The target was a bacterial UPF0033 domain-containing protein.

Target sequence: MASVKSDQVLDCKGDVCPMPILKTKRAMDSLTSGQVLEMVSTDPGSANDLLSWCERTGNAIVGKEESGGVFTYYVKKK

Starting antibody Fv, numbered sequentially along each chain (H: heavy, L: light, target residues unprefixed): VH: QVQLQESGPGLVKPSETLSLTCTVSGFSVTDYGWHWVRQAPGKGLEWLGVILGEEFDDYNTPFTSRLTISVDTSKNQFSLKLSSVTAADTAVYYCARQQDRPFAHWGQGTLVTVSS VL: EIVLTQSPDFQSVTPKEKVTITCRASQSLFPFLHWYQQKPDQSPKLLIKHVSTLASGIPSRFSGSGSGTDFTLTINSLEAEDAATYYCQQGLSMPWTFGQGTKLEIK

Predicted structure:
């Protein structure tokens, strides 16, 4: 249960595709290279969506957590 | 309630650029993923691409070199430009909004014919 | 790219019959498989999302099932208005892809 330090938290609980990714893109625009976004979602498709988005943009998922239907992703800006 | 309406020329000459606009009402065009899908006469559905917000666009592999999707926030519209068209690009073109993964909302479609 | 193969391509059907259309995916999709109905000269209409959830306003005679790579659309008692082409669509990853379609006609 190691936590990844994040520079910004984005709450997407209750959002459905494609809103978590749109909000992630917008939040990442305010970060600089190497900073980490902590994105929280209840959409079970978020892991796959986020992976695809990161592959296309060069950002990286550096951590994942799940508890009780809530998913937390740590995304490092390239 | 979301409504989508395609507009643009119904006839385009070969080698020219096909240009279509989708007018969105009920939601801001910057708040969702907006898609173009086409259907050649008597054929199935083909996803062309998406614009997500104002700055992320992605395209189906065959179209990456000739397709551009863009947004006009002042008119709440998104647009398609497809360059270097041939008769194979004759199709009904639909704009669509993705909601909770599937395309829940579709425009009525507009036929574009590519002919000399 | 995820390929979807529907079966059959075409079916001539009698009202009140049970109709089954299948969709097979080139990789596991569950639950990200969707169905659309397209009547002649109309836009596609979302019928079922996430394998089995009926879209708003869709009659209960439509149902969906499946898992992994194999999915089924069922019309339990066909109505004449159900004459249309049906498409499955994968919602797992871009590029978004559709099955080739299954056309239902009334006998």
């Amino acid at each position: 249960m190691a936590s990844v330090k994040s520079d910004q938290v984005l709450d997407c609980k209750g959002d459905v595709c494609p809103m978590p990714i749109l909000k992630t893109k917008r939040a990442m625009d305010s970060l600089t290279s190497g900073q980490v976004l902590e994105m929280v979602s209840t959409d079970p498709g978020s892991a796959n969506d986020l992976l695809s988005w990161c592959e296309r943009t060069g950002n990286a998922i550096v951590g994942k957590e799940e508890s009780g239907g809530v998913f937390t992703y740590y995304v490092k800006k390239k | 309630q979301v409504q989508l309406q395609e507009s643009g020329p119904g006839l385009v000459k070969p080698s020219e650029t096909l240009s279509l606009t989708c007018t969105v009402s009920g939601f801001s065009v910057t708040d969702y993923g907006w898609h173009w899908v086409r259907q050649a006469p008597g054929k199935g559905l083909e996803w062309l691409g998406v614009i997500l917000g104002e700055e992320f666009d992605d395209y189906n592999t065959p179209f990456t070199s000739r397709l551009t999707i863009s947004v006009d926030t002042s008119k709440n519209q998104f647009s398609l430009k497809l360059s270097s068209v041939t008769a194979a690009d004759t199709a009904v073109y639909y704009c669509a909004r993705q909601q909770d993964r599937p395309f829940a909302h579709w425009g009525q479609g507009t036929l574009v014919t590519v002919s000399s | 790219e995820i390929v979807l193969t529907q079966s059959p391509d075409f079916q001539s059907v009698t009202p009140k019959e049970k109709v089954t259309i299948t969709c097979r995916a080139s990789q596991s999709l569950f639950p990200f498989l969707h169905w659309y109905q397209q009547k002649p000269d109309q836009s596609p209409k979302l019928l079922i999302k996430h394998v089995s959830t009926l879209a708003s306003g869709i009659p209960s005679r439509f149902s969906g099932s499946g898992s992994g790579t194999d999915f089924t659309l069922t019309i339990n008692s066909l109505e004449a208005e159900d004459a249309a082409t049906y498409y499955c669509q994968q919602g797992l990853s871009m590029p978004w892809t559709f099955g080739q379609g299954t056309k239902l006609e009334i006998k």

All structures were computed rather than measured, so every effect on binding is a prediction.

## Round 1: H:R101Y

H:R101Y, in CDR-H3, was predicted to impair binding severely. The arginine had lain against C17 and formed a salt bridge with D49, whereas the tyrosine variant could not be placed reliably on the target. A neutral ring cannot replace that charge pair, which probably contributed to the loss.

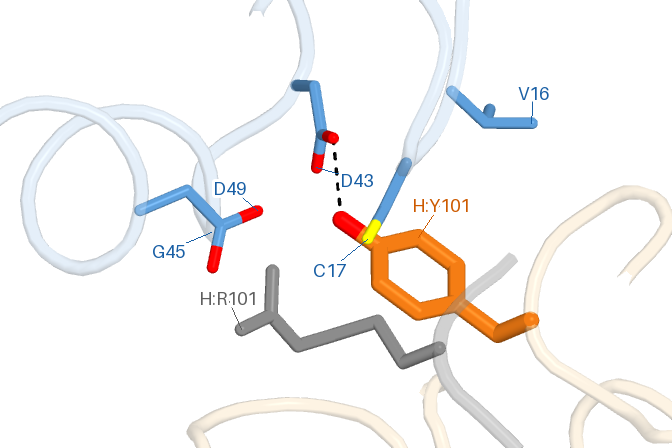
H:R101Y with target V16, C17, D43, G45 and D49, showing the old side chain in gray, the new one in orange and the target residues in blue. These views use one predicted model apiece and draw its polar contacts as dashes; a bond that most other predictions lack is treated as absent in the text.

## Round 2: H:D58N and H:Q98E

Combining H:D58N in CDR-H2 with H:Q98E in CDR-H3 had a negative predicted effect. In the parent, H:D58 rested against R56 and paired with its charge, while H:Q98 only grazed C17 and P18. The variant gave no dependable binding geometry, and this round alone could not apportion the loss.

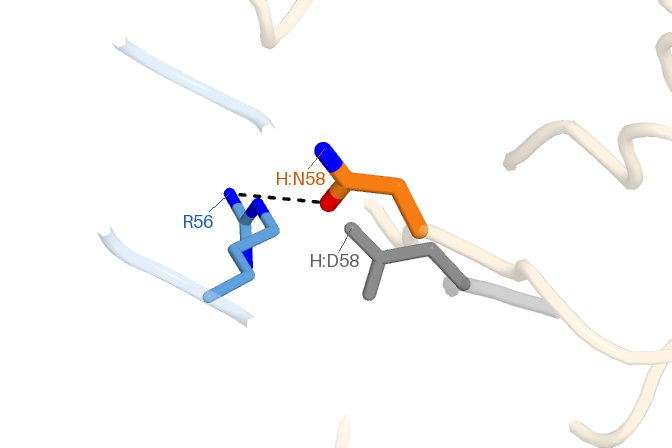
H:D58N with target R56.

## Round 3: L:F32L

The CDR-L1 mutation L:F32L was predicted to be neutral and was not kept. Leucine touched P44 where phenylalanine had touched G45, and H:R101 now met G45 and hydrogen-bonded to its backbone. Meanwhile, H:T30 lost its backbone hydrogen bond to R26 and H:Y32 left M19, so gains and losses may have cancelled.

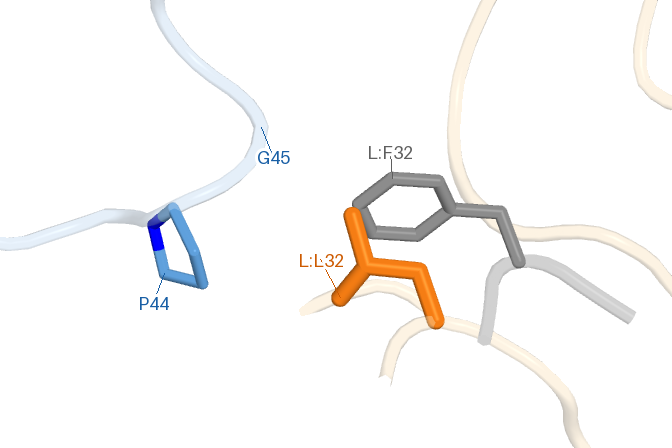
L:F32L with target P44 and G45.

## Round 4: H:R101F

H:R101F was predicted to be highly deleterious. As with tyrosine, no trustworthy complex emerged. Both results suggested that the site by C17 and D49 suits a flexible, positive side chain better than an aromatic ring.

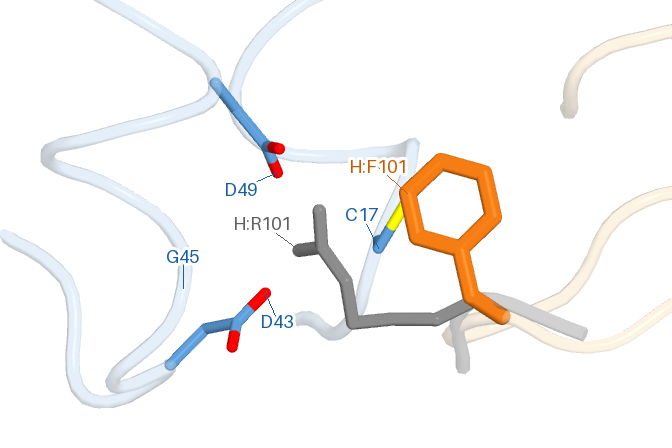
H:R101F laid onto the parent's pose, with target C17, D43, G45 and D49.

## Round 5: H:Q99Y

In CDR-H3, H:Q99Y was predicted to improve binding, and the variant became the parent. Glutamine had scarcely reached C17, but tyrosine settled against V16, plausibly giving that nonpolar side chain a broader surface to meet. H:E55 also gained contact with L22 and R26, and H:R101 with G45, so some of the benefit may have been indirect.

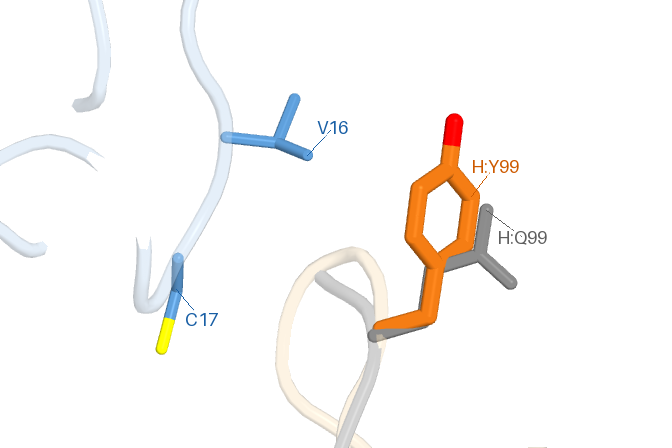
H:Q99Y with target V16 and C17.

## Round 6: H:Q98E

On its own, H:Q98E was predicted to diminish binding. Glutamate sat more firmly against P18 than glutamine had, H:D31 reached M19, and L:L92 made a backbone hydrogen bond to N48. However, CDR-H2 loosened, with H:L52 losing I21, H:E55 its packing against R26, and H:F56 its contact with W53. A charge beside the nonpolar P18 may also have been costly to desolvate.

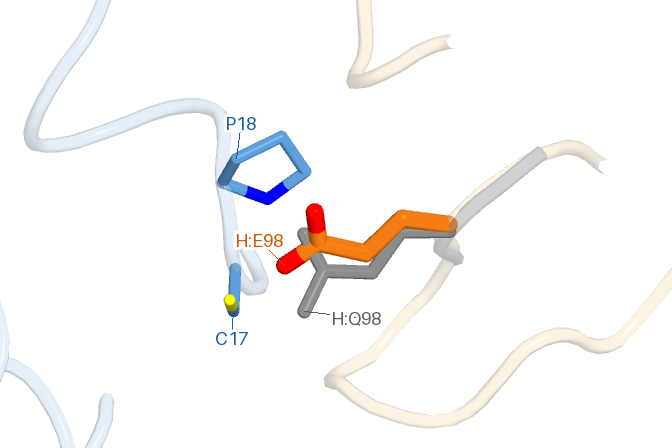
H:Q98E with target C17 and P18.

## Round 7: H:T30S and H:Q98E

The predicted effect of H:T30S, in CDR-H1, together with H:Q98E was negative. Serine preserved the hydrogen bond to R26, as expected for a bond made by the backbone. H:E98 again met P18 and H:D31 met M19, but packing was lost between H:E55 and R26 and between H:R101 and G45. Given round 6, the glutamate was the likelier cause.

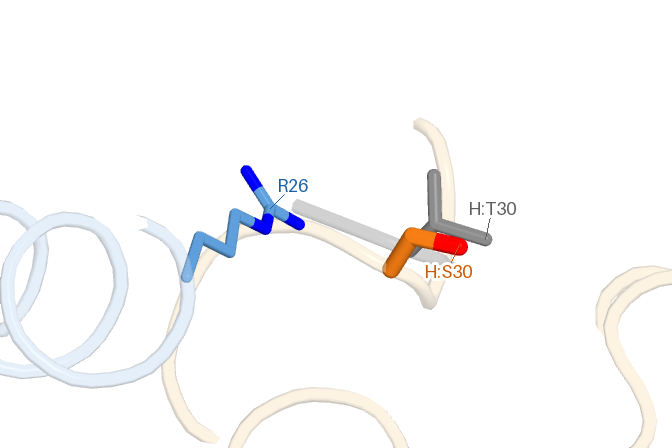
H:T30S with target R26.

## Round 8: H:D100S

H:D100S, in CDR-H3, was predicted to be damaging. Serine kept both the V16 contact and the main-chain hydrogen bond with C17. The losses lay elsewhere: H:E55 no longer leaned on L22 and R26, and H:R101 lost a salt bridge with D43. The aspartate may therefore have helped to position its neighbours.

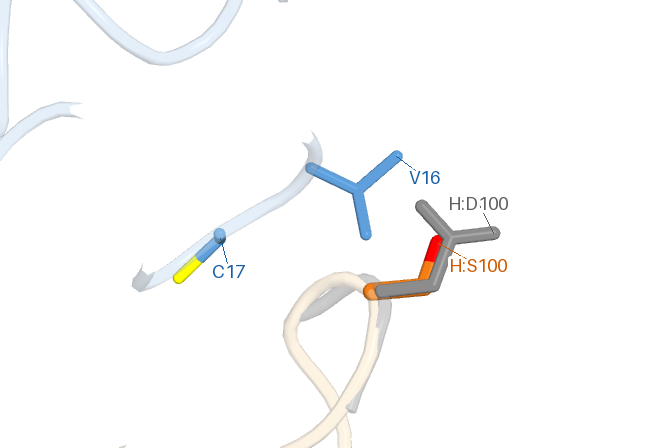
H:D100S with target V16 and C17.

## Round 9: H:Y99D

H:Y99D was predicted to impair binding. The short, charged aspartate gave up V16 and found no stable partner, supporting the idea that the ring had supplied useful nonpolar surface. H:D57 gained a salt bridge and a backbone hydrogen bond to R56, but H:D58 stopped packing against that arginine, and H:E55 eased away from L22 and R26.

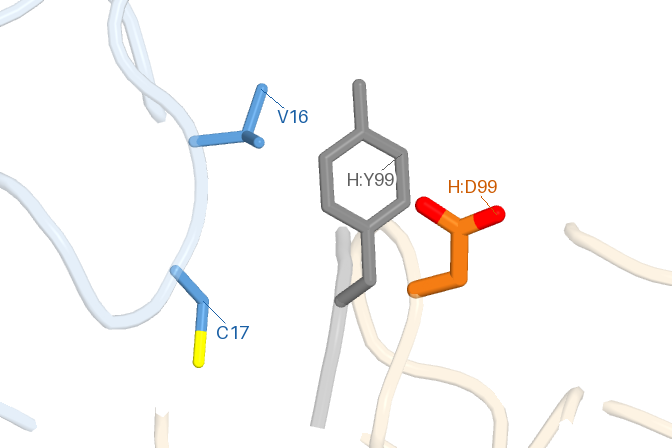
H:Y99D with target V16 and C17.

## Round 10: H:D58N

Tested alone, H:D58N was predicted to be deleterious. Asparagine only brushed R56, where aspartate had made close contact and a salt bridge. Because the two are similar in shape, charge was probably what mattered. H:E55 also lost its packing with L22 and R26 and its salt bridge to R26, and a new backbone hydrogen bond from H:D57 to R56 did not compensate.

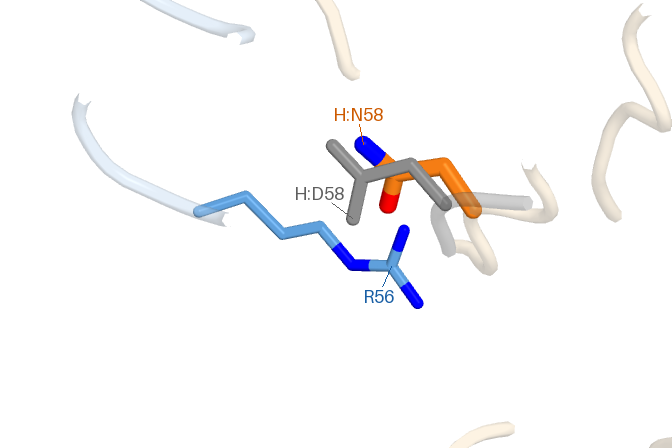
H:D58N with target R56.

## Round 11: H:F56W

H:F56W, in CDR-H2, was predicted to boost binding and was carried forward with H:Q99Y. Tryptophan retained phenylalanine's contacts with W53 and R56 and extended to T57. The larger ring may have covered this helical surface more fully.

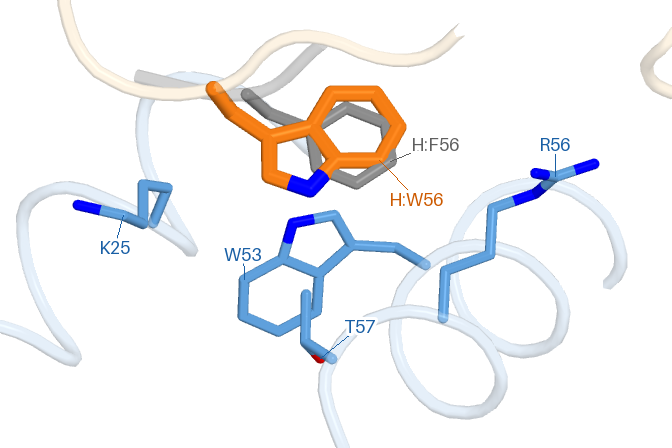
H:F56W with target K25, W53, R56 and T57.

## Round 12: H:W56Y

H:W56Y was predicted to be tolerated, with little change, and the parent kept its tryptophan. Tyrosine held W53 but not R56 or T57, and H:E55 lost a salt bridge with K25. The contacts did not explain why this cost so little, and reaching T57 now looked an incomplete explanation for round 11.

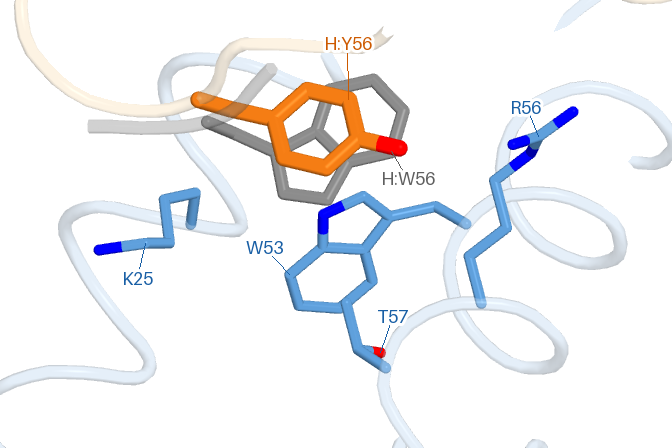
H:W56Y with target K25, W53, R56 and T57.

## Round 13: H:D58I

With H:D58I, the predicted effect was negative. Isoleucine still lay against R56 but could not form the salt bridge, and a new contact between H:W56 and I21 did not make up the difference. As with asparagine, this pointed to the value of a negative charge opposite R56.

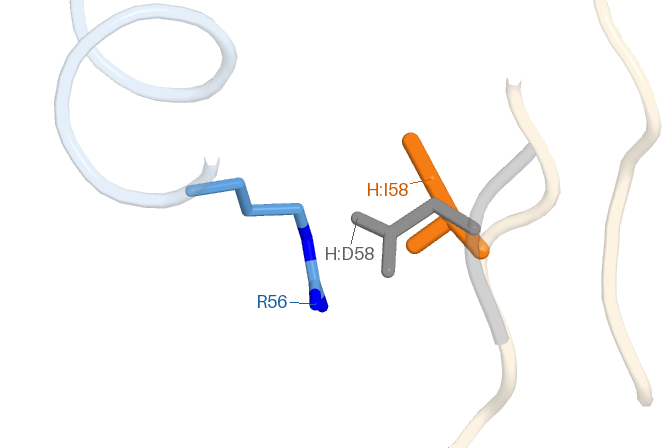
H:D58I with target R56.

## Round 14: H:Q98M and H:Y99F

Together, H:Q98M and H:Y99F were predicted to diminish binding sharply. In this parent H:Q98 sat against P18, whereas methionine merely skimmed C17 and P18. Phenylalanine maintained the V16 contact, and H:R101 lost its salt bridge with D43. Removing the glutamine amide, the tyrosine hydroxyl or both could have been responsible, but these modest contact changes did not account for so large a drop.

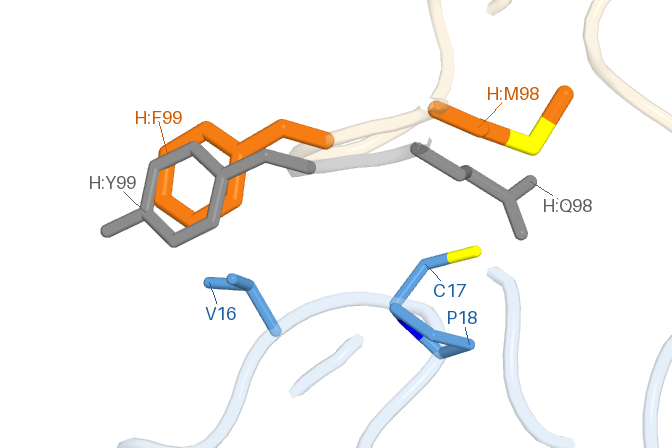
H:Q98M and H:Y99F with target V16, C17 and P18.

## Round 15: H:E54G and L:M94H

The pairing of H:E54G in CDR-H2 with L:M94H in CDR-L3 was predicted to be advantageous, and both were kept. Neither H:E54 nor H:G54 had a persistent target contact, while L:H94 made a backbone hydrogen bond to R56, which methionine had hardly reached. That bond may have helped, as may a more flexible, less acidic CDR-H2, but neither mutation was tested alone. The salt bridge from H:R101 to D43 disappeared here too, suggesting it was dispensable.

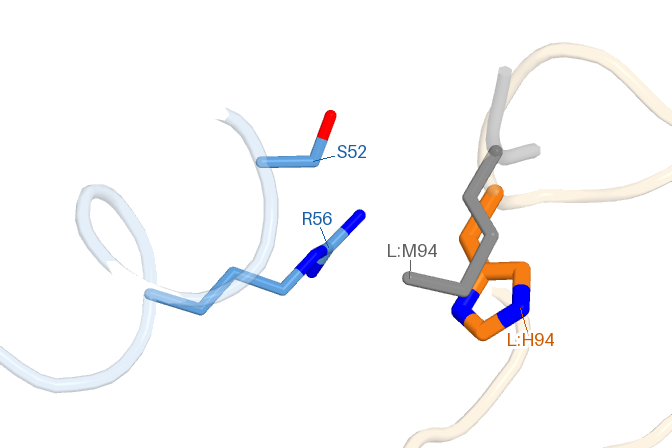
L:M94H with target S52 and R56.

## The resulting design

The best design carried H:E54G, H:F56W, H:Q99Y and L:M94H. Together they were predicted to improve binding greatly over the start, although confidence in the modelled interface was only moderate.

Final sequence: VH: QVQLQESGPGLVKPSETLSLTCTVSGFSVTDYGWHWVRQAPGKGLEWLGVILGGEWDDYNTPFTSRLTISVDTSKNQFSLKLSSVTAADTAVYYCARQYDRPFAHWGQGTLVTVSS VL: EIVLTQSPDFQSVTPKEKVTITCRASQSLFPFLHWYQQKPDQSPKLLIKHVSTLASGIPSRFSGSGSGTDFTLTINSLEAEDAATYYCQQGLSHPWTFGQGTKLEIK

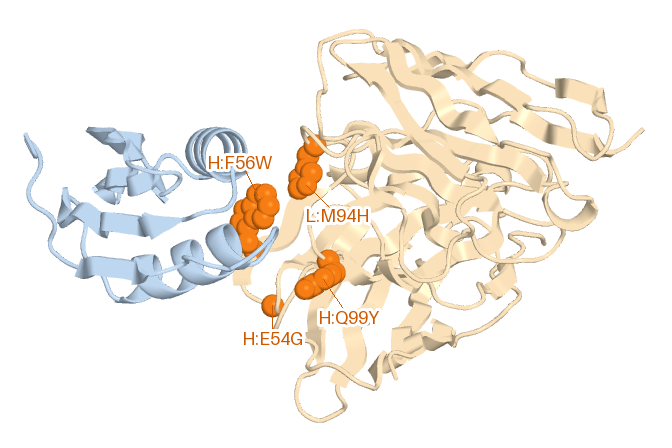
The final complex, with the target in pale blue, the binder in pale orange and the side chains that differ from the start as orange spheres.

## What the predictions favored

Around the target's V16–P18 loop, the predictions favored tyrosine at H:99 against V16, glutamine at H:98 beside P18, aspartate at H:100 with its backbone bonded to C17, and especially arginine at H:101 paired with D49. On the helix bearing W53 and R56, they favored tryptophan or tyrosine at H:56 and a negative charge at H:58. Histidine at L:94 and glycine at H:54 were supported only as a pair.

The helix from M19 to R26 met nonpolar surface from H:Y32 and H:L52, with H:D31 and H:E55 countering its positive charges, although those positions were never varied.

The changes to avoid were aromatic rings at H:101, uncharged residues at H:58, acidic residues at H:98 or H:99, serine at H:100, and H:Q98M combined with H:Y99F.